Design review of an antibody Fv against ribosomal protein uL23

The binder covers a surface of large ribosomal subunit protein uL23 from Syntrophus aciditrophicus made up of a strand near the C-terminus, a neighbouring hydrophobic patch, and the end of a helix with its adjoining loop.

Target sequence: MTELHQIVKRMLVTEKSTLEKDEKNKYYFEVDRRANKIEIRKAVERLLKVTVDDVHVINIKGKKKRTGRIIGKRRDWKKAVVTLAQGNTIDIYHGV

Starting Fv: VH: EVQLVESGGGVVQPGGSLRLSCAASGFTFSNHAMHWVRQAPGKGLEWVSVIKIDPNNKYYADSVKGRFSISRDDSKNSLYLQMNSLRTEDTALYYCAKGLTLKVFGFLITNMTIDVWGQGTTVTVSS VL: QSVLTQPPSASGTPGQRVTISCSGSSSALERRYVNWYQQLPGTAPKLLIYSDDDRPSGVPDRFSGSKSGTSASLAISGLQSEDEADYYCAATISNGNLVFGGGTKLTVL

This is the structural model for those sequences.
């Protein structure tokens, strides 16, 4: 059984994701590459105690990285776009 | 200890206006969604409105949409409800209510759970 | 009628277990968390159960919540006279608004 915390790794915060959060209540997460939409929905709902309307997943190819003569590749990862029902929000902690 | 103290209730005629206030203390006000909930005499609870941590993120019950406006001033730890075009069916005890906030991964999570209620302020709309 | 349906009354004797039901008119309740509130006579409501089955600090463990399909239940074991109150379920509906059930008046005989 995959643990819920192992499925949802971190929230992604960019200019684009902030705009979609504010306008569409959409949140971007890095998730376990092996997780499907159903597992991601359950993990977000149970871990964060929020109601989820929709989950969309995106597989991201790792970019090539050159260090001198050695060409490496950053690992592939999975992004989830999670739409929360109205009244459910995730915000950045702004205090100490 | 968390305290929510409502004020601004009173008696008004139909079509009139009132502004309710709620003074909050004992918690970090800016980290919580805030609600208004009302209870007509001898009746059940009716949710009225919520304002989220982002003050532009607001929602209203259909029965009050277009007539009521929720707002907050985080520098004063205060919640407000502007009530316009009041009707006799708006007569109720109006509660200020604090939303539950969870801290997960350094983020604040709000949902529609209310965890602390004030004692309410009475609004009576009658001729 | 309320979107969330509760029996208007319930009763029990001290020491008994009573349950109060809350049913939704739609599949939204299946995918929505249910909260329970206690309102003692003449007082403001108090949170008893949130997120279907979580109990806030200070609420005795004889209060419990559960949900199956489109029906949620509040159970009170070891019923005491001070449990005489109105009980409300609450959940969000499809537009995201919060709604309360009609309330259940619990009488302790």
């Amino acid at each position: 059984m995959t643990e819920l915390h192992q499925i949802v790794k971190r929230m992604l915060v960019t200019e684009k994701s902030t705009l979609e959060k504010d306008e569409k209540n959409k949140y971007y997460f890095e998730v376990d590459r092996r997780a499907n939409k159903i597992e991601i929905r359950k993990a977000v709902e149970r871990l964060l105690k929020v109601t989820v309307d929709d989950v969309h997943v995106i597989n991201i190819k790792g970019k090539k990285k050159r260090t001198g003569r050695i060409i490496g590749k950053r690992r592939d990862w999975k992004k989830a776009v999670v739409t929360l029902a109205q009244g459910n929000t995730i915000d950045i902690y702004h205090g100490v | 200890e968390v305290q929510l103290v409502e004020s601004g209730g009173g008696v008004v005629q139909p079509g009139g206006s009132l502004r309710l206030s709620c003074a909050a203390s004992g918690f970090t006000f800016s980290n919580h969604a805030m609600h208004w909930v009302r209870q007509a005499p001898g009746k059940g609870l009716e949710w009225v409105s919520v304002i989220k941590i982002d003050p532009n993120n607001k929602y209203y019950a259909d029965s009050v949409k277009g007539r009521f406006s929720i707002s907050r001033d985080d520098s004063k730890n205060s919640l407000y409800l502007q009530m316009n075009s009041l009707r006799t069916e708006d007569t109720a005890l109006y509660y200020c209510a604090k939303g539950l906030t969870l801290k997960v991964f350094g983020f604040l999570i709000t949902n529609m759970t209310i965890d602390v209620w004030g004692q309410g302020t009475t609004v009576t709309v009658s001729s | 009628q309320s979107v969330l349906t509760q029996p208007p009354s319930a009763s029990g004797t001290p020491g008994q277990r009573v349950t109060i039901s809350c049913s939704g008119s739609s599949s939204a309740l299946e995918r929505r968390y249910v909260n329970w509130y206690q309102q003692l006579p003449g007082t403001a409501p108090k949170l008893l159960i949130y997120s279907d089955d979580d109990r806030p600090s200070g609420v005795p463990d004889r209060f419990s919540g559960s949900k199956s399909g489109t029906s949620a239940s509040l159970a009170i074991s070891g019923l005491q006279s001070e449990d005489e109150a109105d009980y409300y379920c609450a959940a969000t509906i499809s537009n995201g608004n919060l709604v309360f059930g009609g309330g259940t008046k619990l009488t302790v005989l």

All structures and effects here are computed predictions, not measurements. Binder residues carry HC (heavy chain) or LC (light chain), while unprefixed residues are the target's. Numbering is sequential along each chain.

CDR-H3 supplies most of the starting interface. HC L108 and HC T110 pair backbone to backbone with D91 and T89, while HC V104, HC F105, HC F107 and HC I109 cover the patch around M11, L47, L48, I90 and I92. The light chain meets the stretch from E45 to D53. Each round modifies the parent, meaning the best design so far.

Round 1. The HC K103F/G106L, LC R31M/G96Q mutant looks like a step backward in predicted binding. In the parent, both HC positions graze Y93, LC G96 grazes Q86, and LC R31 sits near the like-charged R41. Methionine should relieve that repulsion, but the variant has no reliable pose to explain the loss.

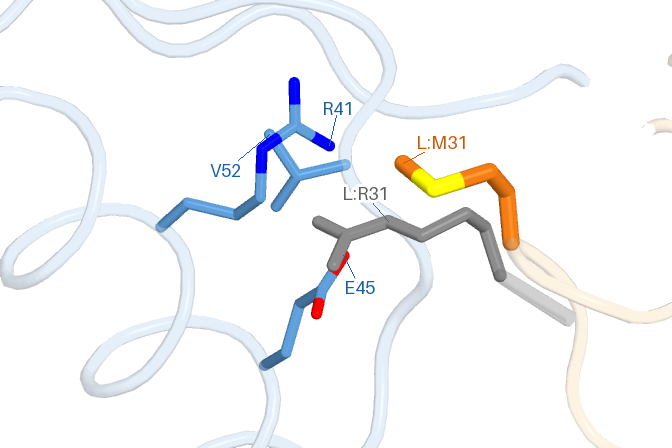
LC R31M near R41, E45 and V52, with the old side chain gray, the new one orange and target residues blue. In every panel, a dashed line is a polar contact in that particular model; only those that persist from model to model count as bonds in the text.

Round 2. For HC I53F/L102K/L108Y/N111L, the predicted classification is affinity-neutral. In a shifted pose, HC F53 lies against D91, I92 and Y93, and HC Y108 pairs with the backbone of Y93 instead of D91. HC K102 trades K49 packing for a hydrogen bond to the L47 backbone, while HC L111 replaces a bond to K49 with packing. Gains and losses may cancel.

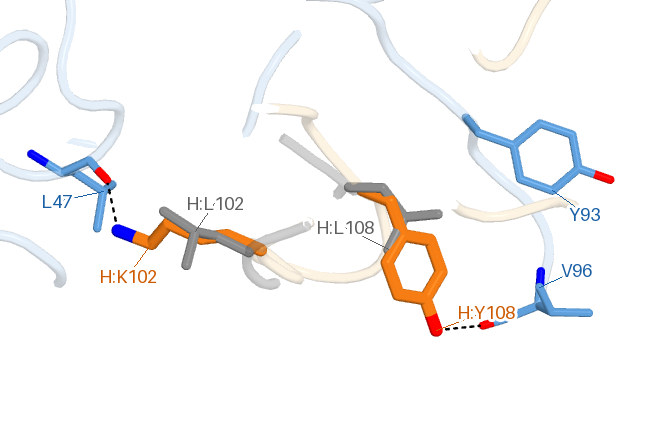
HC L108Y/L102K with target L47, Y93 and V96.

Round 3. If LC E30A/G96N is introduced, the predicted verdict for binding is no change. LC position 30 makes no steady contact either way. LC N96 packs and hydrogen-bonds at T89 as the pose moves. HC K52 exchanges G87 for a salt bridge to D91, and HC Y59 loses Q86.

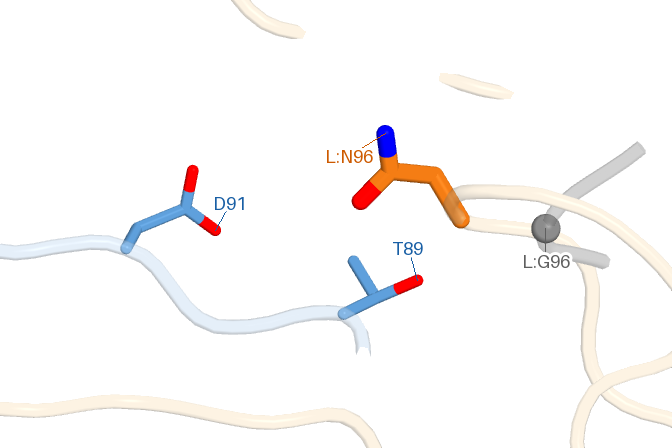
LC G96N with target T89 and D91.

Round 4. Once HC L108F and LC R32S are made, the modelled interaction is about as strong as the parent's. HC F108 keeps the D91 backbone pairing and the Y93 contact. LC S32 gives up the D53 salt bridge and only brushes T51, suggesting that this bridge is dispensable.

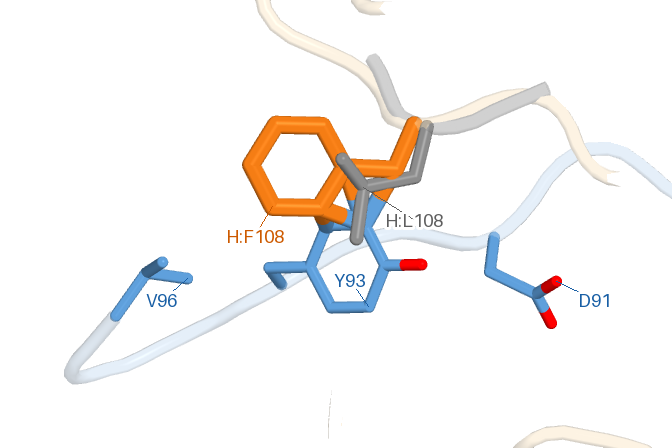
HC L108F with target D91, Y93 and V96.

Round 5. The HC L102I/F107V variant may well bind as tightly as the parent, according to the prediction. HC I102 still rests on K49. With the pose shifted, the smaller HC V107 leaves M11 and I90, keeps I92 and reaches Y93 and H94, so an aromatic ring appears optional here.

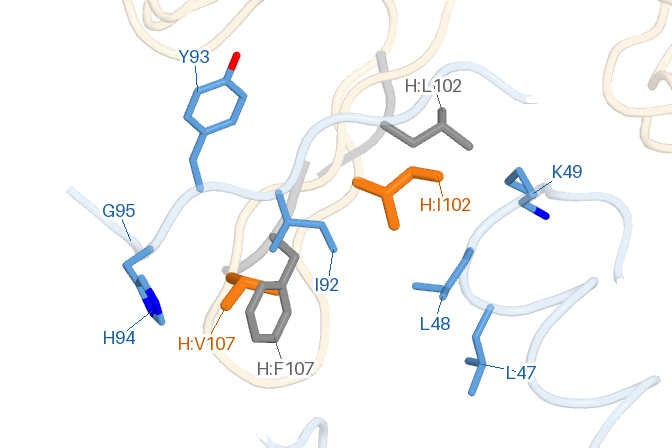
HC L102I/F107V with target K49, I92, Y93 and H94.

Round 6. The HC Y59S/V104M/F105N, LC Y33I mutant looks like a wash for predicted affinity. HC S59 loses Q86, HC N105 leaves H5 and L47, and LC I33 keeps its packing but cannot bond to E45 as tyrosine does. The shifted pose may compensate, since HC M104 moves from L48 to M11 and CDR-H2 engages D91 and Y93.

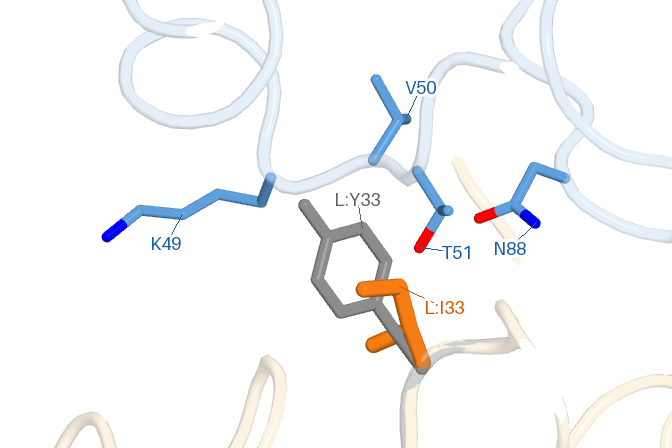
LC Y33I with target K49, V50 and T51.

Round 7. HC K52H with LC R32Q/S51Y/N95T is classed as neutral in computed affinity. HC H52 stays against G87 without the hydrogen bond, and LC Q32 stays against T51 without the D53 salt bridge. The larger LC Y51 adds packing on K49, perhaps offsetting these losses. LC T95 remains marginal at Q86.

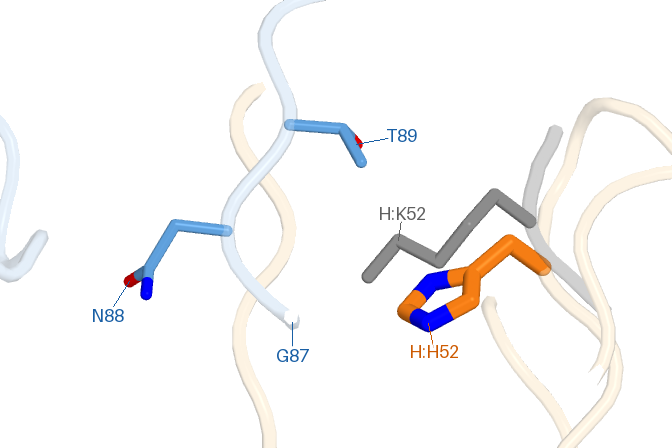
HC K52H with target G87, N88 and T89.

Round 8. If HC Y59Q and LC R31N are introduced, binding is expected to stay about the same. HC Q59 loses the ring's contact with Q86. In a shifted pose, LC N31 is free of the R41 repulsion, touches A85 and hydrogen-bonds to N88, but HC F107 slips off I90.

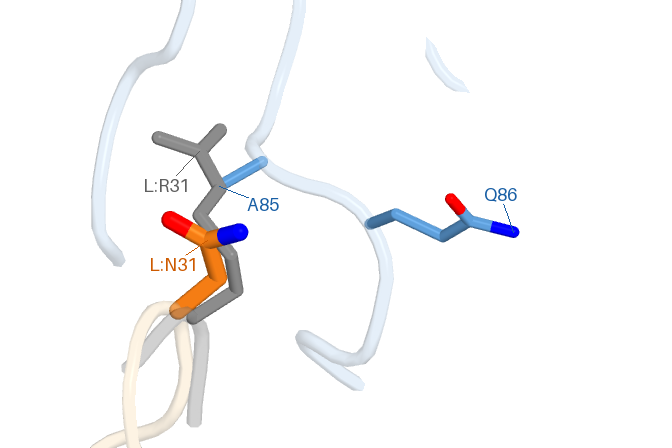
LC R31N with target A85 and Q86.

Round 9. Once HC I53T/T110V and LC R31K/S51G are made, predicted binding is preserved. HC T53 gains a hydrogen bond to D91, while HC V110 loses both bonds to T89 and lies against D91. Neither new LC residue makes much contact. The pose shifts, bringing HC F105 to V8 and K9 and HC F107 to V13, which may make up the difference.

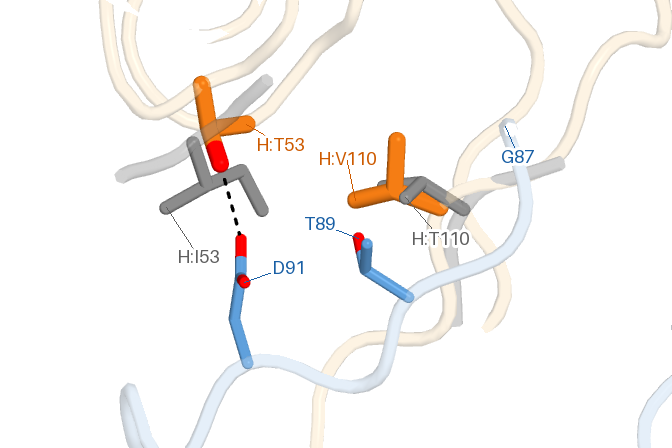
HC I53T/T110V with target G87, T89 and D91.

Round 10. Taken as a whole, the HC G106Y/F107L/I109L, LC R32W variant is predicted to bind less tightly than the parent. It adds bulk at a glycine beside Y93, reshapes two side chains covering I90, and removes the charge that pairs with D53. No dependable pose shows which of these matters.

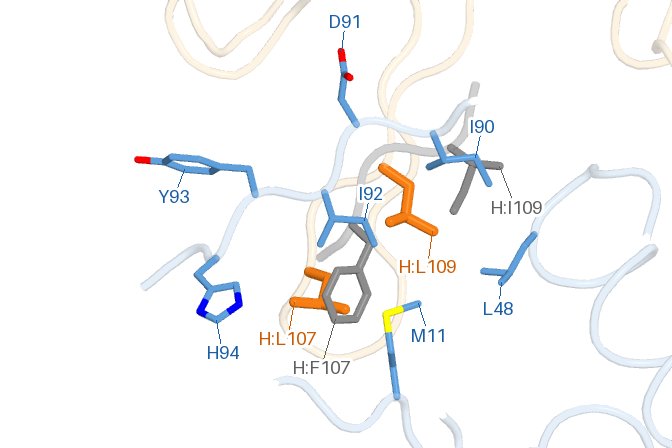
HC F107L/I109L with target M11, L48, I90 and I92.

Round 11. The HC Y59W/G106I/F107L, LC N95I mutant looks like a large step backward in predicted binding. In the parent, HC Y59 and LC N95 lie by Q86 and HC F107 covers M11, I90 and I92. The new contacts are uncertain, but replacing HC G106 is common to this and both earlier losses.

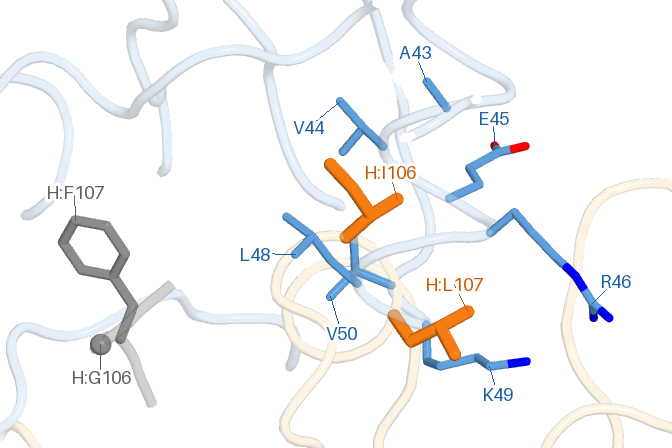
HC G106I/F107L with target E45, L48, K49 and V50.

Round 12. For HC L102F/G106I/T110M/M112I, the predicted classification is strongly affinity-reducing. Methionine removes the hydroxyl that bonds to T89, and the side chains resting on K49 and G87 change shape. The variant cannot be placed confidently. Since round 9 tolerates losing that hydroxyl, suspicion falls again on replacing HC G106.

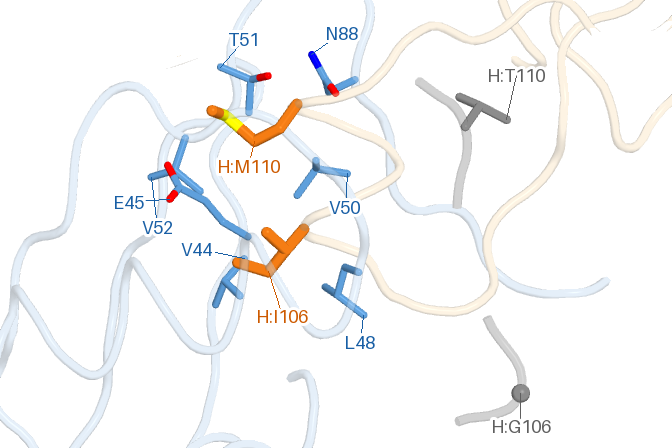
HC G106I/T110M with target L48, V50, T51 and N88.

Round 13. If HC K103V and LC G96N are introduced, the predicted verdict is improvement, and this variant becomes the parent. HC V103 sets a compact hydrophobic side chain against Y93, which lysine only skims. LC N96 packs against Q86 and hydrogen-bonds to its backbone. The same asparagine brings no net gain in round 3, with another partner change and pose, so the benefit may come from the valine or the combination.

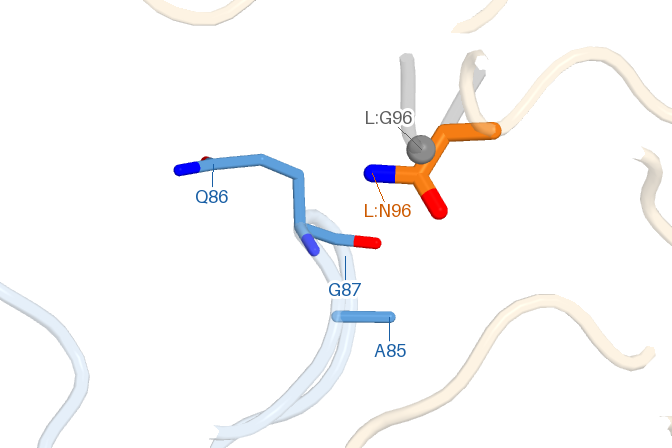
LC G96N with target A85, Q86 and G87.

Round 14. Once HC K52G/T113V and LC I93D/N95S are made, the modelled interaction is strengthened, and all four changes carry forward. HC G52 gives up the G87 contacts, and the other three positions have no steady contact before or after. LC N96 gains A85, while HC F107 loses a contact with L48. These contacts do not explain the gain.

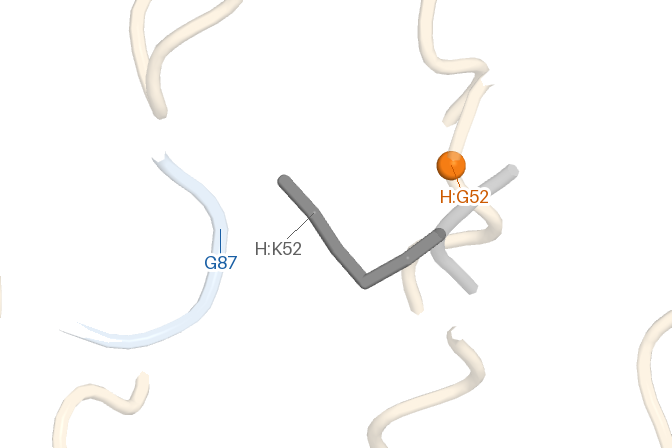
HC K52G with target G87.

Round 15. The HC G106L/F107K/N111Y, LC N96L variant is expected to bind far less tightly than the parent. In that parent, HC G106 pairs with the Y93 backbone, HC N111 bonds to the K49 backbone, and LC N96 covers A85 and Q86. Lysine in place of HC F107 would also bring charge to the hydrophobic patch, a plausible cost that cannot be checked without a reliable pose.

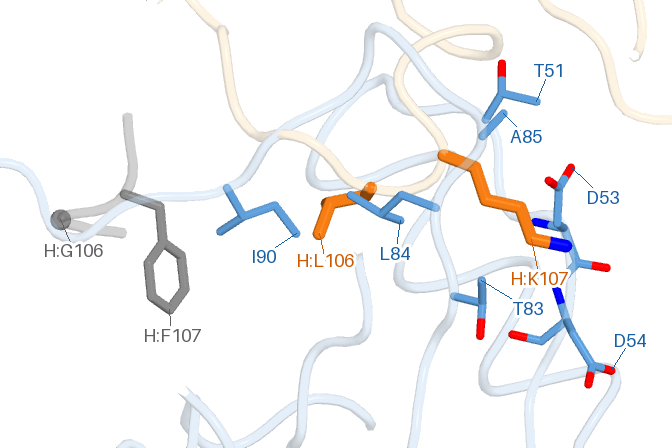
HC G106L/F107K with target T51, D53, A85 and I90.

Round 16. The HC V104T/F107Y/L108H, LC Y33V mutant looks like a major step backward in computed binding, even with HC G106 intact. Side chains covering L48, M11, I90, I92 and Y93 become more polar, and the tyrosine that bonds to E45 goes. Weaker hydrophobic packing is a reasonable guess, though the new pose is unresolved.

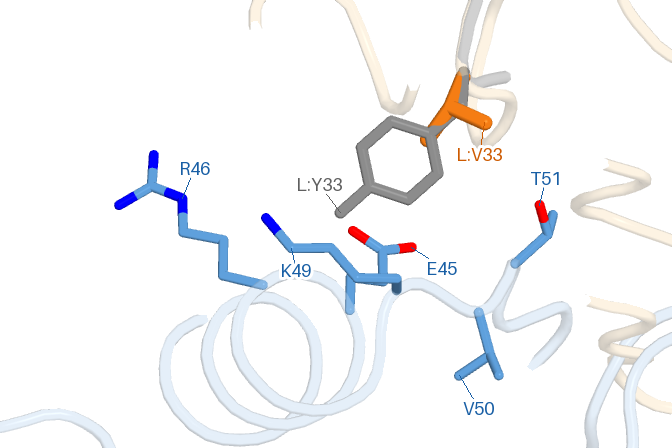
LC Y33V with target E45, K49 and V50.

Round 17. HC L108K with LC S51Y is classed as neutral in predicted affinity, so the parent stays. HC K108 retains the D91 backbone pairing and Y93 packing. LC Y51 adds hydrogen bonds to R46, K49 and V50, but LC Y33 loses its K49 packing and alters its bond to E45. The two tyrosines may compete for the same surface.

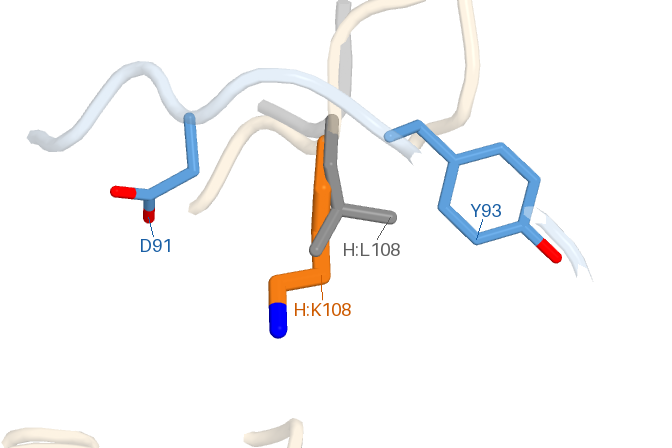
HC L108K with target D91 and Y93.

The best design is the round 14 variant, carrying HC K52G/K103V/T113V and LC I93D/N95S/G96N. Its predicted binding is far better than the starting design's, and its interface is modelled with moderate confidence.

Final Fv: VH: EVQLVESGGGVVQPGGSLRLSCAASGFTFSNHAMHWVRQAPGKGLEWVSVIGIDPNNKYYADSVKGRFSISRDDSKNSLYLQMNSLRTEDTALYYCAKGLTLVVFGFLITNMVIDVWGQGTTVTVSS VL: QSVLTQPPSASGTPGQRVTISCSGSSSALERRYVNWYQQLPGTAPKLLIYSDDDRPSGVPDRFSGSKSGTSASLAISGLQSEDEADYYCAATDSSNNLVFGGGTKLTVL

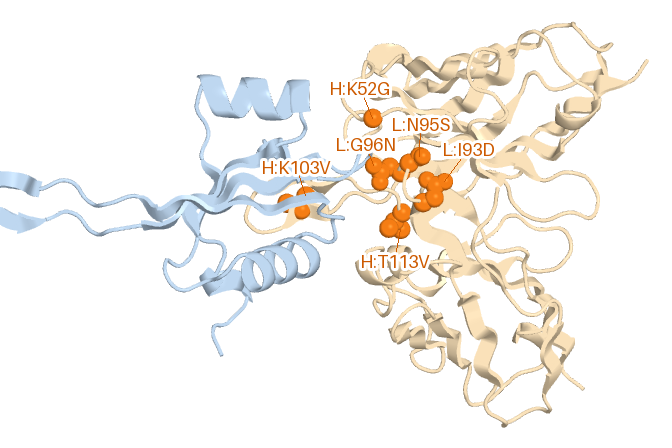
The final complex, with the target pale blue, the binder pale orange and side chains that differ from the start as orange spheres.

The predictions favor a CDR-H3 that pairs its backbone with T89, D91 and Y93, through HC T110, HC L108 and HC G106. The side chain at HC 108 can vary, as phenylalanine, tyrosine and lysine all appear in neutral variants. The favored loop is largely hydrophobic, with HC V103 on Y93, HC V104 and HC I109 on L48, HC F105 on H5 and L47, and HC F107 on M11, I90 and I92.

At the edges, the favored design holds K49 with nonpolar HC L102, aromatic LC Y33, a hydrogen bond from HC N111 and a salt bridge from LC D54, and places LC N96 against A85 and Q86. The D53 salt bridge and the HC K52 bond to G87 appear expendable.

The predictions argue against bulky residues at HC 106, where glycine may permit a loop shape that they cannot, and against making several patch-facing residues polar at once. Both cautions are inferred from combined changes, since no round isolates a single position.